# Side-chain choices in a minibinder for a Tepidimonas DUF1850 protein

The target, a DUF1850 domain-containing protein from Tepidimonas (possibly one domain of it): MAWALCVAWAASAALLTSPVSPDPDAGEALWPAGTLTLAWQHTIERVRWEEDYALPRASDEPPLLLATAARVRGSGAGMEPAPDARWQGGWYVWSPQRRLPALHLAHSAYATDHTLCLDGRCAPLTRWLPSAAPPTSGVVRLRACRAPD

The starting minibinder, 94 residues long: MKPNYVLALQQPFYDKELEKKIRKLFEKYAGDNFEVSRMASGSPFFFAPVSLSKEEVKEIAKEYSKKGVIVFVGRPDGPHLYSKKEEILEFLKQ

Here is the predicted structure of the unmutated complex.
């Protein structure tokens, strides 16, 4: 079985449940991938943020996303940077090295638009969601899952 | 008491003092029954079932939206969370 990113609108009840199994839930969109990048712009300070994650590789690994890099462009210096942040070509860059069971992302007409890249293919977050009639705003959940055989 | 809403607040940036304020808010209305999901940057997303009046929801949405926090509310058993001001107001009429 290959590792993938499962993408869904998080129902209110789903926010109250324990971390999910590696098997896909009904209603999730499944995208085989090894890596992802999440990009957005800060809603008030208007600075670009990007974060890189790795999906599991071996079949016996837990279904966790590994946060491998984070970066903020330009004058993000008004925020408290990570202790290991380094200035590189207009960005503050650091390596969080955290394992996360899921990402929960706000999506609304007046909030940050996220771009999601899977193995270098980039599109607005809404293009990766299941095709069911989505709400105009809500919470999107991203998690590692296994593609069925 | 029985929760009447799910409240979710996403702080899509790193601000330790604002995070402490949001944590106190969730401790007040949810005790230790809230979850925090973090992005790679450390930016937090808080969510919990809560017991709030309609006016408390409106006040929270107003206060925290001014600070750049994205506020969501929905029913504990419902399919969606609403964040846009007009959607939240319409939802609260139910």
């Amino acid at each position: 079985m290959a590792w993938a990113l499962c993408v869904a609108w998080a129902a209110s009840a789903a926010l109250l449940t324990s971390p999910v199994s590696p098997d896909p839930d009904a209603g999730e969109a499944l995208w085989p991938a090894g890596t992802l990048t999440l990009a957005w712009q800060h809603t008030i300070e208007r600075v670009r943020w990007e974060e890189d994650y790795a999906l599991p590789r071996a079949s016996d690994e837990p279904p966790l996303l590994l946060a491998t890099a984070a970066r903020v462009r330009g004058s993000g210096a008004g925020m408290e940077p990570a202790p290991d942040a380094r200035w590189q070509g207009g960005w503050y860059v650091w390596s969080p090295q955290r394992r996360l069971p899921a990402l929960h992302l706000a999506h609304s007409a007046y909030a940050t638009d996220h771009t999601l890249c899977l193995d270098g293919r980039c599109a607005p977050l809404t293009r990766w969601l299941p095709s069911a009639a989505p709400p105009t705003s809500g919470v999107v959940r991203l998690r590692a899952c296994r593609a069925p055989d | 008491m029985k929760p009447n809403y799910v409240l979710a607040l996403q702080q899509p940036f790193y601000d330790k003092e604002l995070e402490k304020k949001i944590r106190k808010l969730f401790e007040k209305y949810a005790g230790d029954n809230f979850e925090v999901s973090r992005m790679a940057s450390g930016s937090p997303f808080f969510f919990a079932p809560v017991s709030l009046s309609k006016e408390e929801v409106k006040e929270i949405a107003k206060e925290y939206s001014k600070k750049g926090v994205i506020v969501f509310v929905g029913r504990p058993d419902g399919p969606h969370l609403y964040s846009k001001k007009e959607e939240i107001l319409e939802f609260l009429k139910q």

The site on the target included a helical stretch bearing Ser12, Leu15 and Leu16, and strands bearing Trp40, Glu51, Tyr53, Arg98, His104, Ala106 and Val139. It thus offered both nonpolar surface and hydrogen-bonding partners. The starting binder made steady contact only through Phe45 and Phe72, both against target Val139.

All structures and outcomes described here were computed, not measured in an experiment. Each design was compared with the working design, meaning the best one up to that point.

## Design 1: positions 6 and 49

Mutating valine 6 to isoleucine and proline 49 to alanine was predicted to be neutral for binding. Neither strand residue had a steady target contact beforehand. The pose shifted and Ile6 reached target Ser12 and Leu16, while Ala49 found no partner. The added contact brought no net benefit, and the pair was not kept.

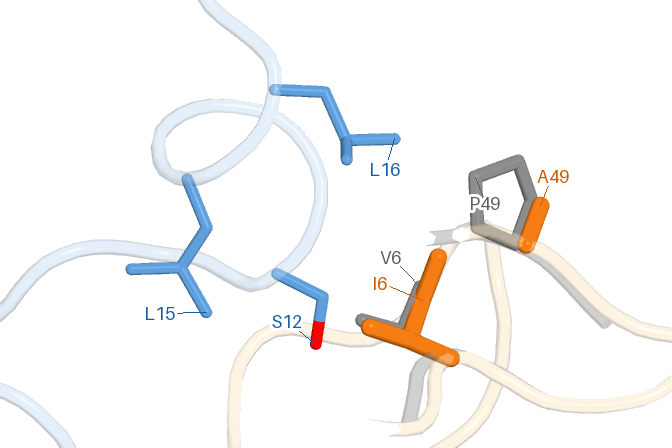
Valine 6 to isoleucine and proline 49 to alanine, with old side chains in gray, new ones in orange, and target Ser12, Leu15 and Leu16 in blue. Dashes in these pictures mark polar contacts in a single prediction; some don't hold up in repeat predictions, and the text doesn't count them.

## Design 2: position 75

The arginine 75 to lysine variant was expected to bind less tightly than the working design. Arg75, in a binder loop, had no steady target contact, yet the variant could not be placed confidently. The contacts did not explain the loss, and arginine stayed.

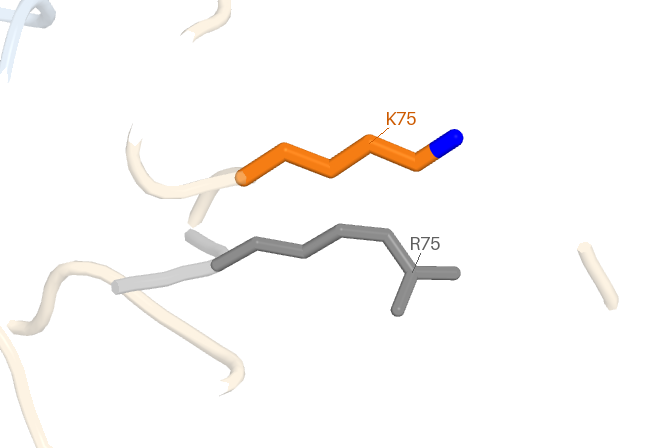
Arginine 75 to lysine, with no target residue near enough to draw.

## Design 3: position 47

In the model, phenylalanine 47 to alanine appeared to boost binding greatly. Phe47, on the binder's third strand, had no lasting contact, whereas Ala47 rested against target Leu15. The pose shifted, bringing binder Ser41 onto target Glu51 and binder Phe45 onto target Leu15. The bulky ring had probably obstructed a closer fit. This became the working design.

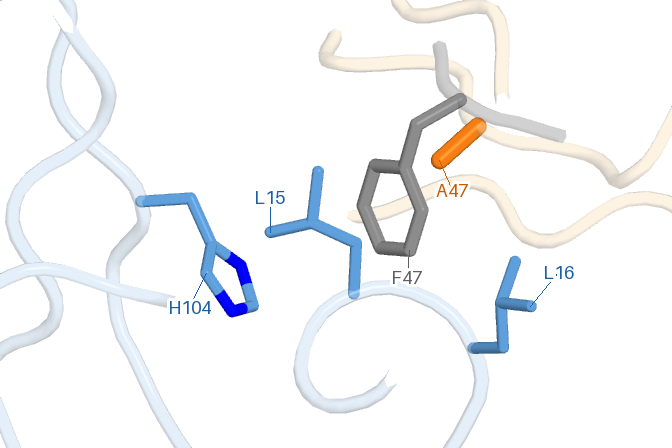
Phenylalanine 47 to alanine, with target Leu15, Leu16 and His104.

## Design 4: position 47

Predicted affinity fell sharply following alanine 47 to valine. The contact with target Leu15 vanished, and in a different pose Val47 only grazed target Ser108. Together with the phenylalanine result, this suggested room for little more than a methyl group. Alanine stayed.

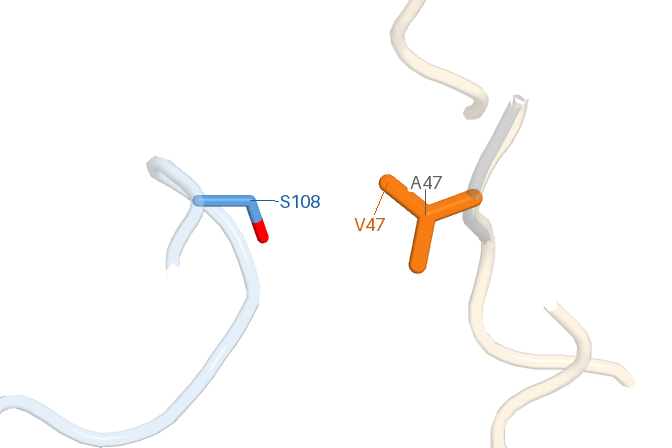
Alanine 47 to valine near target Ser108, with the old binder laid onto the new pose.

## Design 5: positions 39 and 40

Relative to the working design, methionine 39 to glutamine with alanine 40 to tyrosine was predicted to bind far worse. Met39, on the second strand, had nestled against target Trp40, Glu51 and Leu105. The adjoining loop residue Ala40 had touched target Glu51 and Tyr53, and both binder residues had backbone hydrogen bonds to target Arg98.

In the variant's different pose, Gln39 met target Ala11 and Tyr40 had no steady partner. Lost nonpolar packing, crowding by tyrosine, or both could have been responsible. Neither mutation was kept.

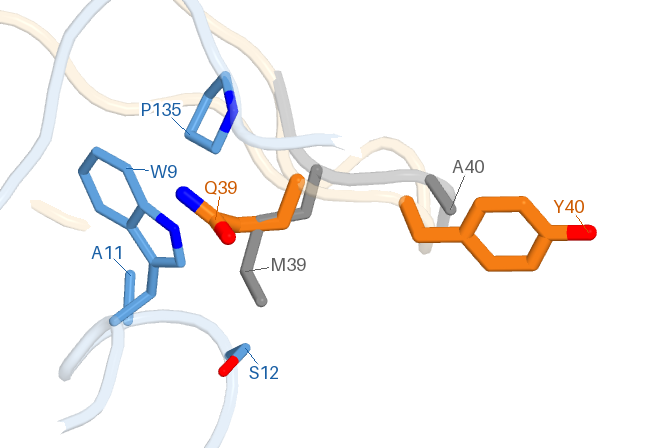
Methionine 39 to glutamine and alanine 40 to tyrosine, with the old binder laid onto the new pose beside target Trp9, Ala11, Ser12 and Pro135.

## Design 6: position 43

Serine 43 to isoleucine was predicted to be beneficial for binding. Ser43, on the third strand, had no consistent contact, while Ile43 brushed target Trp40. A nonpolar side chain plausibly suited the indole ring better, although so light a touch may not explain the whole gain. The mutation was carried forward.

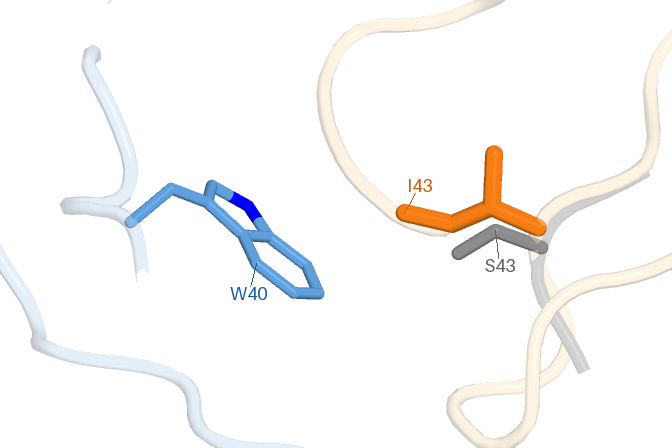
Serine 43 to isoleucine, with target Trp40.

## Design 7: positions 36 and 41

The variant combining valine 36 to glutamine and serine 41 to histidine was expected to bind much less tightly. Val36, on the second strand, had leaned on target His104. Ser41, in a loop, had sat against target Trp40 and Trp49, hydrogen-bonding to target Glu51 through both backbone and side chain.

No reliable pose emerged. Histidine may have been too large for the serine's niche, but the two effects could not be separated. Both mutations were dropped.

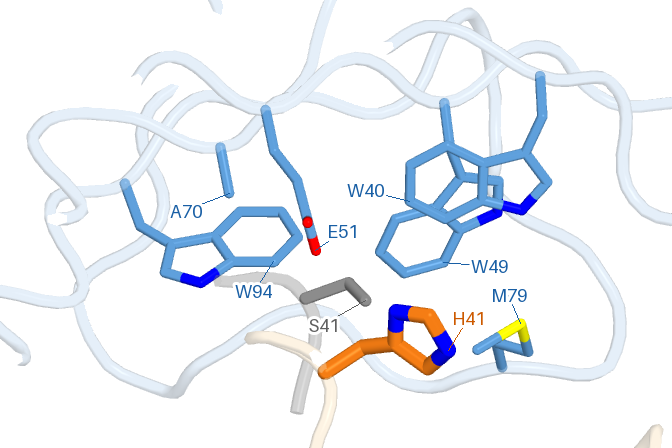
Serine 41 to histidine, with target residues including Trp40, Trp49 and Glu51.

## Design 8: positions 36 and 72

Valine 36 to glutamine with phenylalanine 72 to tyrosine appeared to compromise modelled binding severely. Binder Val36 had contacted target His104, and Phe72, on the fourth strand, had covered target Ala106, Ser137, Gly138 and Val139. The variant had no dependable placement and was set aside. Both mutations put polar groups at packing positions, so either could have contributed.

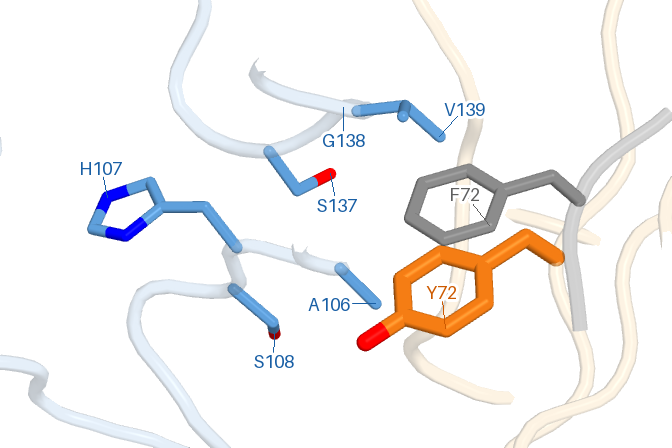
Phenylalanine 72 to tyrosine, with target residues including Ala106, Ser137, Gly138 and Val139.

## Design 9: position 37

Computed affinity decreased steeply following serine 37 to methionine. Ser37, on the second strand, had hydrogen-bonded to both the backbone and the side chain of target His104. Met37 still touched that histidine but made neither bond. Packing apparently could not replace a well-placed hydroxyl, and serine stayed.

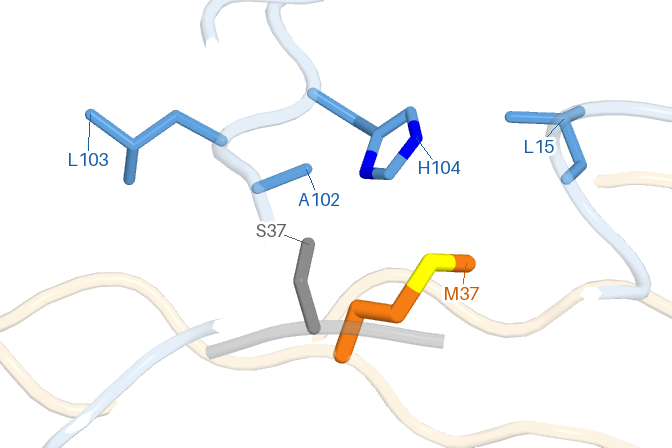
Serine 37 to methionine, with target Leu15, Ala102, Leu103 and His104.

## Design 10: position 45

Compared with the working design, phenylalanine 45 to histidine was predicted to bind far worse. Phe45, on the third strand, had bridged target Leu15, His104 and Val139, and His45 lost Leu15. The smaller, more polar ring probably suited this largely nonpolar patch poorly. New contacts from binder Ile43 to target Trp49 and binder His80 to target Pro135 did not compensate, so phenylalanine stayed.

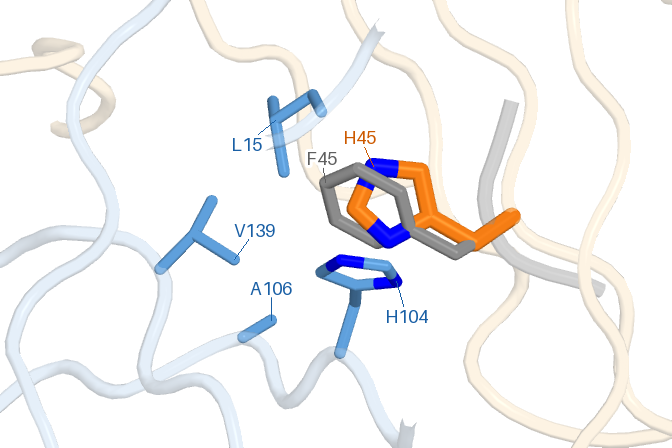
Phenylalanine 45 to histidine, with target Leu15, His104, Ala106 and Val139.

## Design 11: positions 12 and 13

Applied together, proline 12 to isoleucine and phenylalanine 13 to isoleucine were predicted to benefit binding. In this binder loop, Pro12 had made a backbone hydrogen bond to target Trp40, whereas Ile12 only skimmed target Trp40, His42 and Ala111. Ile13 lay against target His42, as Phe13 had.

Elsewhere, binder Gly78 and Pro79 gained backbone-to-backbone hydrogen bonds with target Ala13 and Ser12, respectively, while binder Val6 lost touch with target Ser12. The benefit may therefore have been indirect, and neither mutation could be credited alone. Both entered the working design.

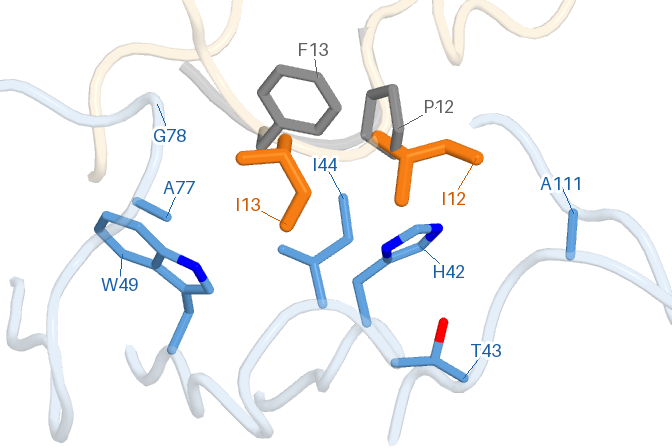
Proline 12 and phenylalanine 13 to isoleucine, with target residues including His42, Trp49 and Ala111.

## Design 12: position 72

The phenylalanine 72 to tyrosine variant was expected to bind far less tightly. Tyr72 retained target Ala106 and Val139 but lost Ser137 and Gly138. Although binder Ile43 gained target Met79, binder Val6 left target Leu16, binder Val36 left target His104, and binder Ser37 lost its bond to that histidine's backbone. The added hydroxyl probably did not fit and unsettled the wider interface. Phenylalanine stayed.

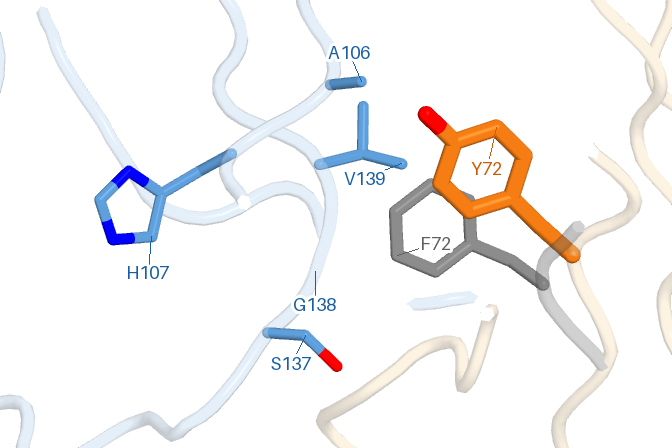
Phenylalanine 72 to tyrosine, with target Ala106, His107, Ser137, Gly138 and Val139.

## Design 13: positions 45 and 72

In the prediction, phenylalanine 45 to asparagine with phenylalanine 72 to tyrosine appeared to weaken binding greatly. Both original rings had pressed against target Val139, and the variant yielded no trustworthy pose. Since Tyr72 alone had already been costly, the contribution of Asn45 remained unclear. Neither was kept.

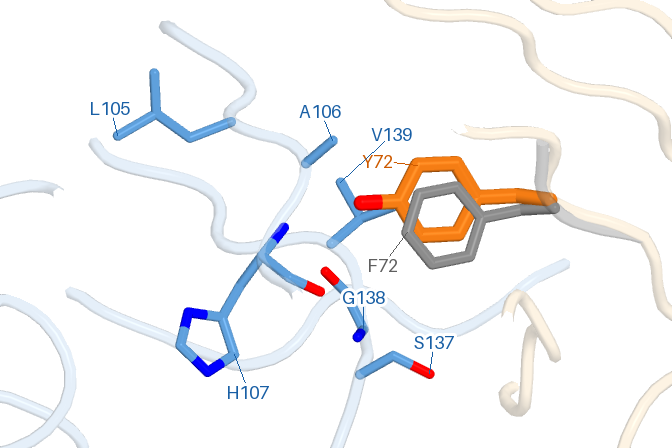
Phenylalanine 72 to tyrosine, with the variant laid onto the earlier pose near target residues including Ala106 and Val139.

## Design 14: position 13

Predicted affinity was maintained following isoleucine 13 to glutamine. Gln13 preserved the binder loop's contact with target His42 and added a hydrogen bond to target Glu45. That bond may only have repaid the cost of taking polar groups out of water. The working design kept isoleucine.

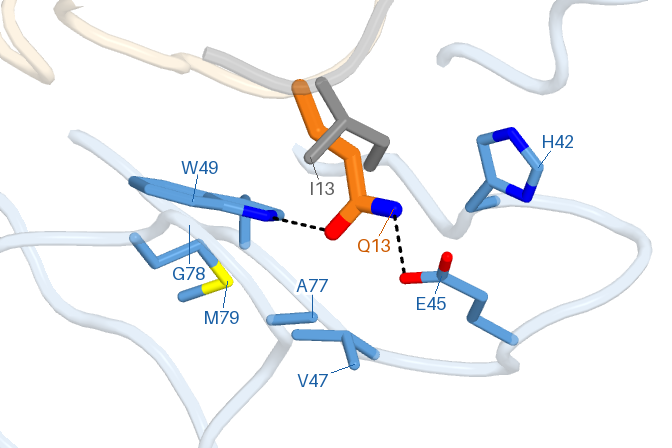
Isoleucine 13 to glutamine, with target residues including His42 and Glu45.

## Design 15: position 75

Relative to the working design, arginine 75 to aspartate was predicted to bind about the same. Both residues hydrogen-bonded to target Ser12 through their backbone, which may explain why charge reversal was tolerated here. Other contacts were reshuffled: binder Val36 traded target His104 for Leu16, binder Val6 gained target Leu15, and binder Gly78 lost its bond to target Ala13. Arginine stayed. The earlier lysine mutation had been made in a differently seated binder, so the two results were not directly comparable.

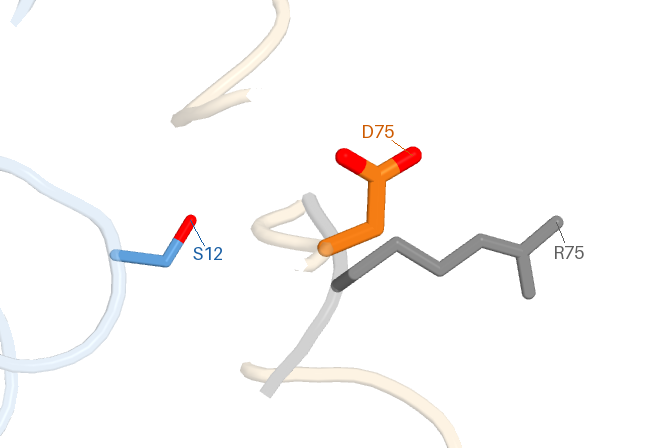
Arginine 75 to aspartate, with target Ser12.

## The final design and what the target favored

Design 11 was the best overall, carrying proline 12 to isoleucine, phenylalanine 13 to isoleucine, serine 43 to isoleucine and phenylalanine 47 to alanine. It was predicted to bind far better than the start, with a confidently modelled interface.

Its sequence: MKPNYVLALQQIIYDKELEKKIRKLFEKYAGDNFEVSRMASGIPFFAAPVSLSKEEVKEIAKEYSKKGVIVFVGRPDGPHLYSKKEEILEFLKQ

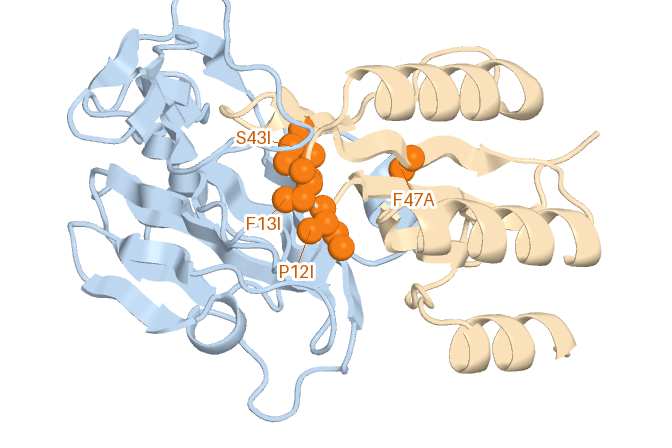
The final complex, with the target in pale blue, the binder in pale orange, and side chains that differ from the start as orange spheres.

The predictions favored phenylalanine at binder positions 45 and 72, covering the target's Leu15, Ala106 and Val139 surface, with a small alanine at 47 beside target Leu15. They also favored leaving binder residues 36 to 41 intact, particularly the Ser37 hydroxyl at target His104. Support for nonpolar Val36 and Met39 and for small Ala40 and Ser41 came only from paired mutations.

Isoleucine was favored at binder position 43, next to target Trp40, and jointly at binder positions 12 and 13, although 13 accepted glutamine about as well. The changes to avoid, by these predictions, were extra bulk at 47, more polar rings at 45 or 72, and trading the hydrogen bonds at 37 for packing alone.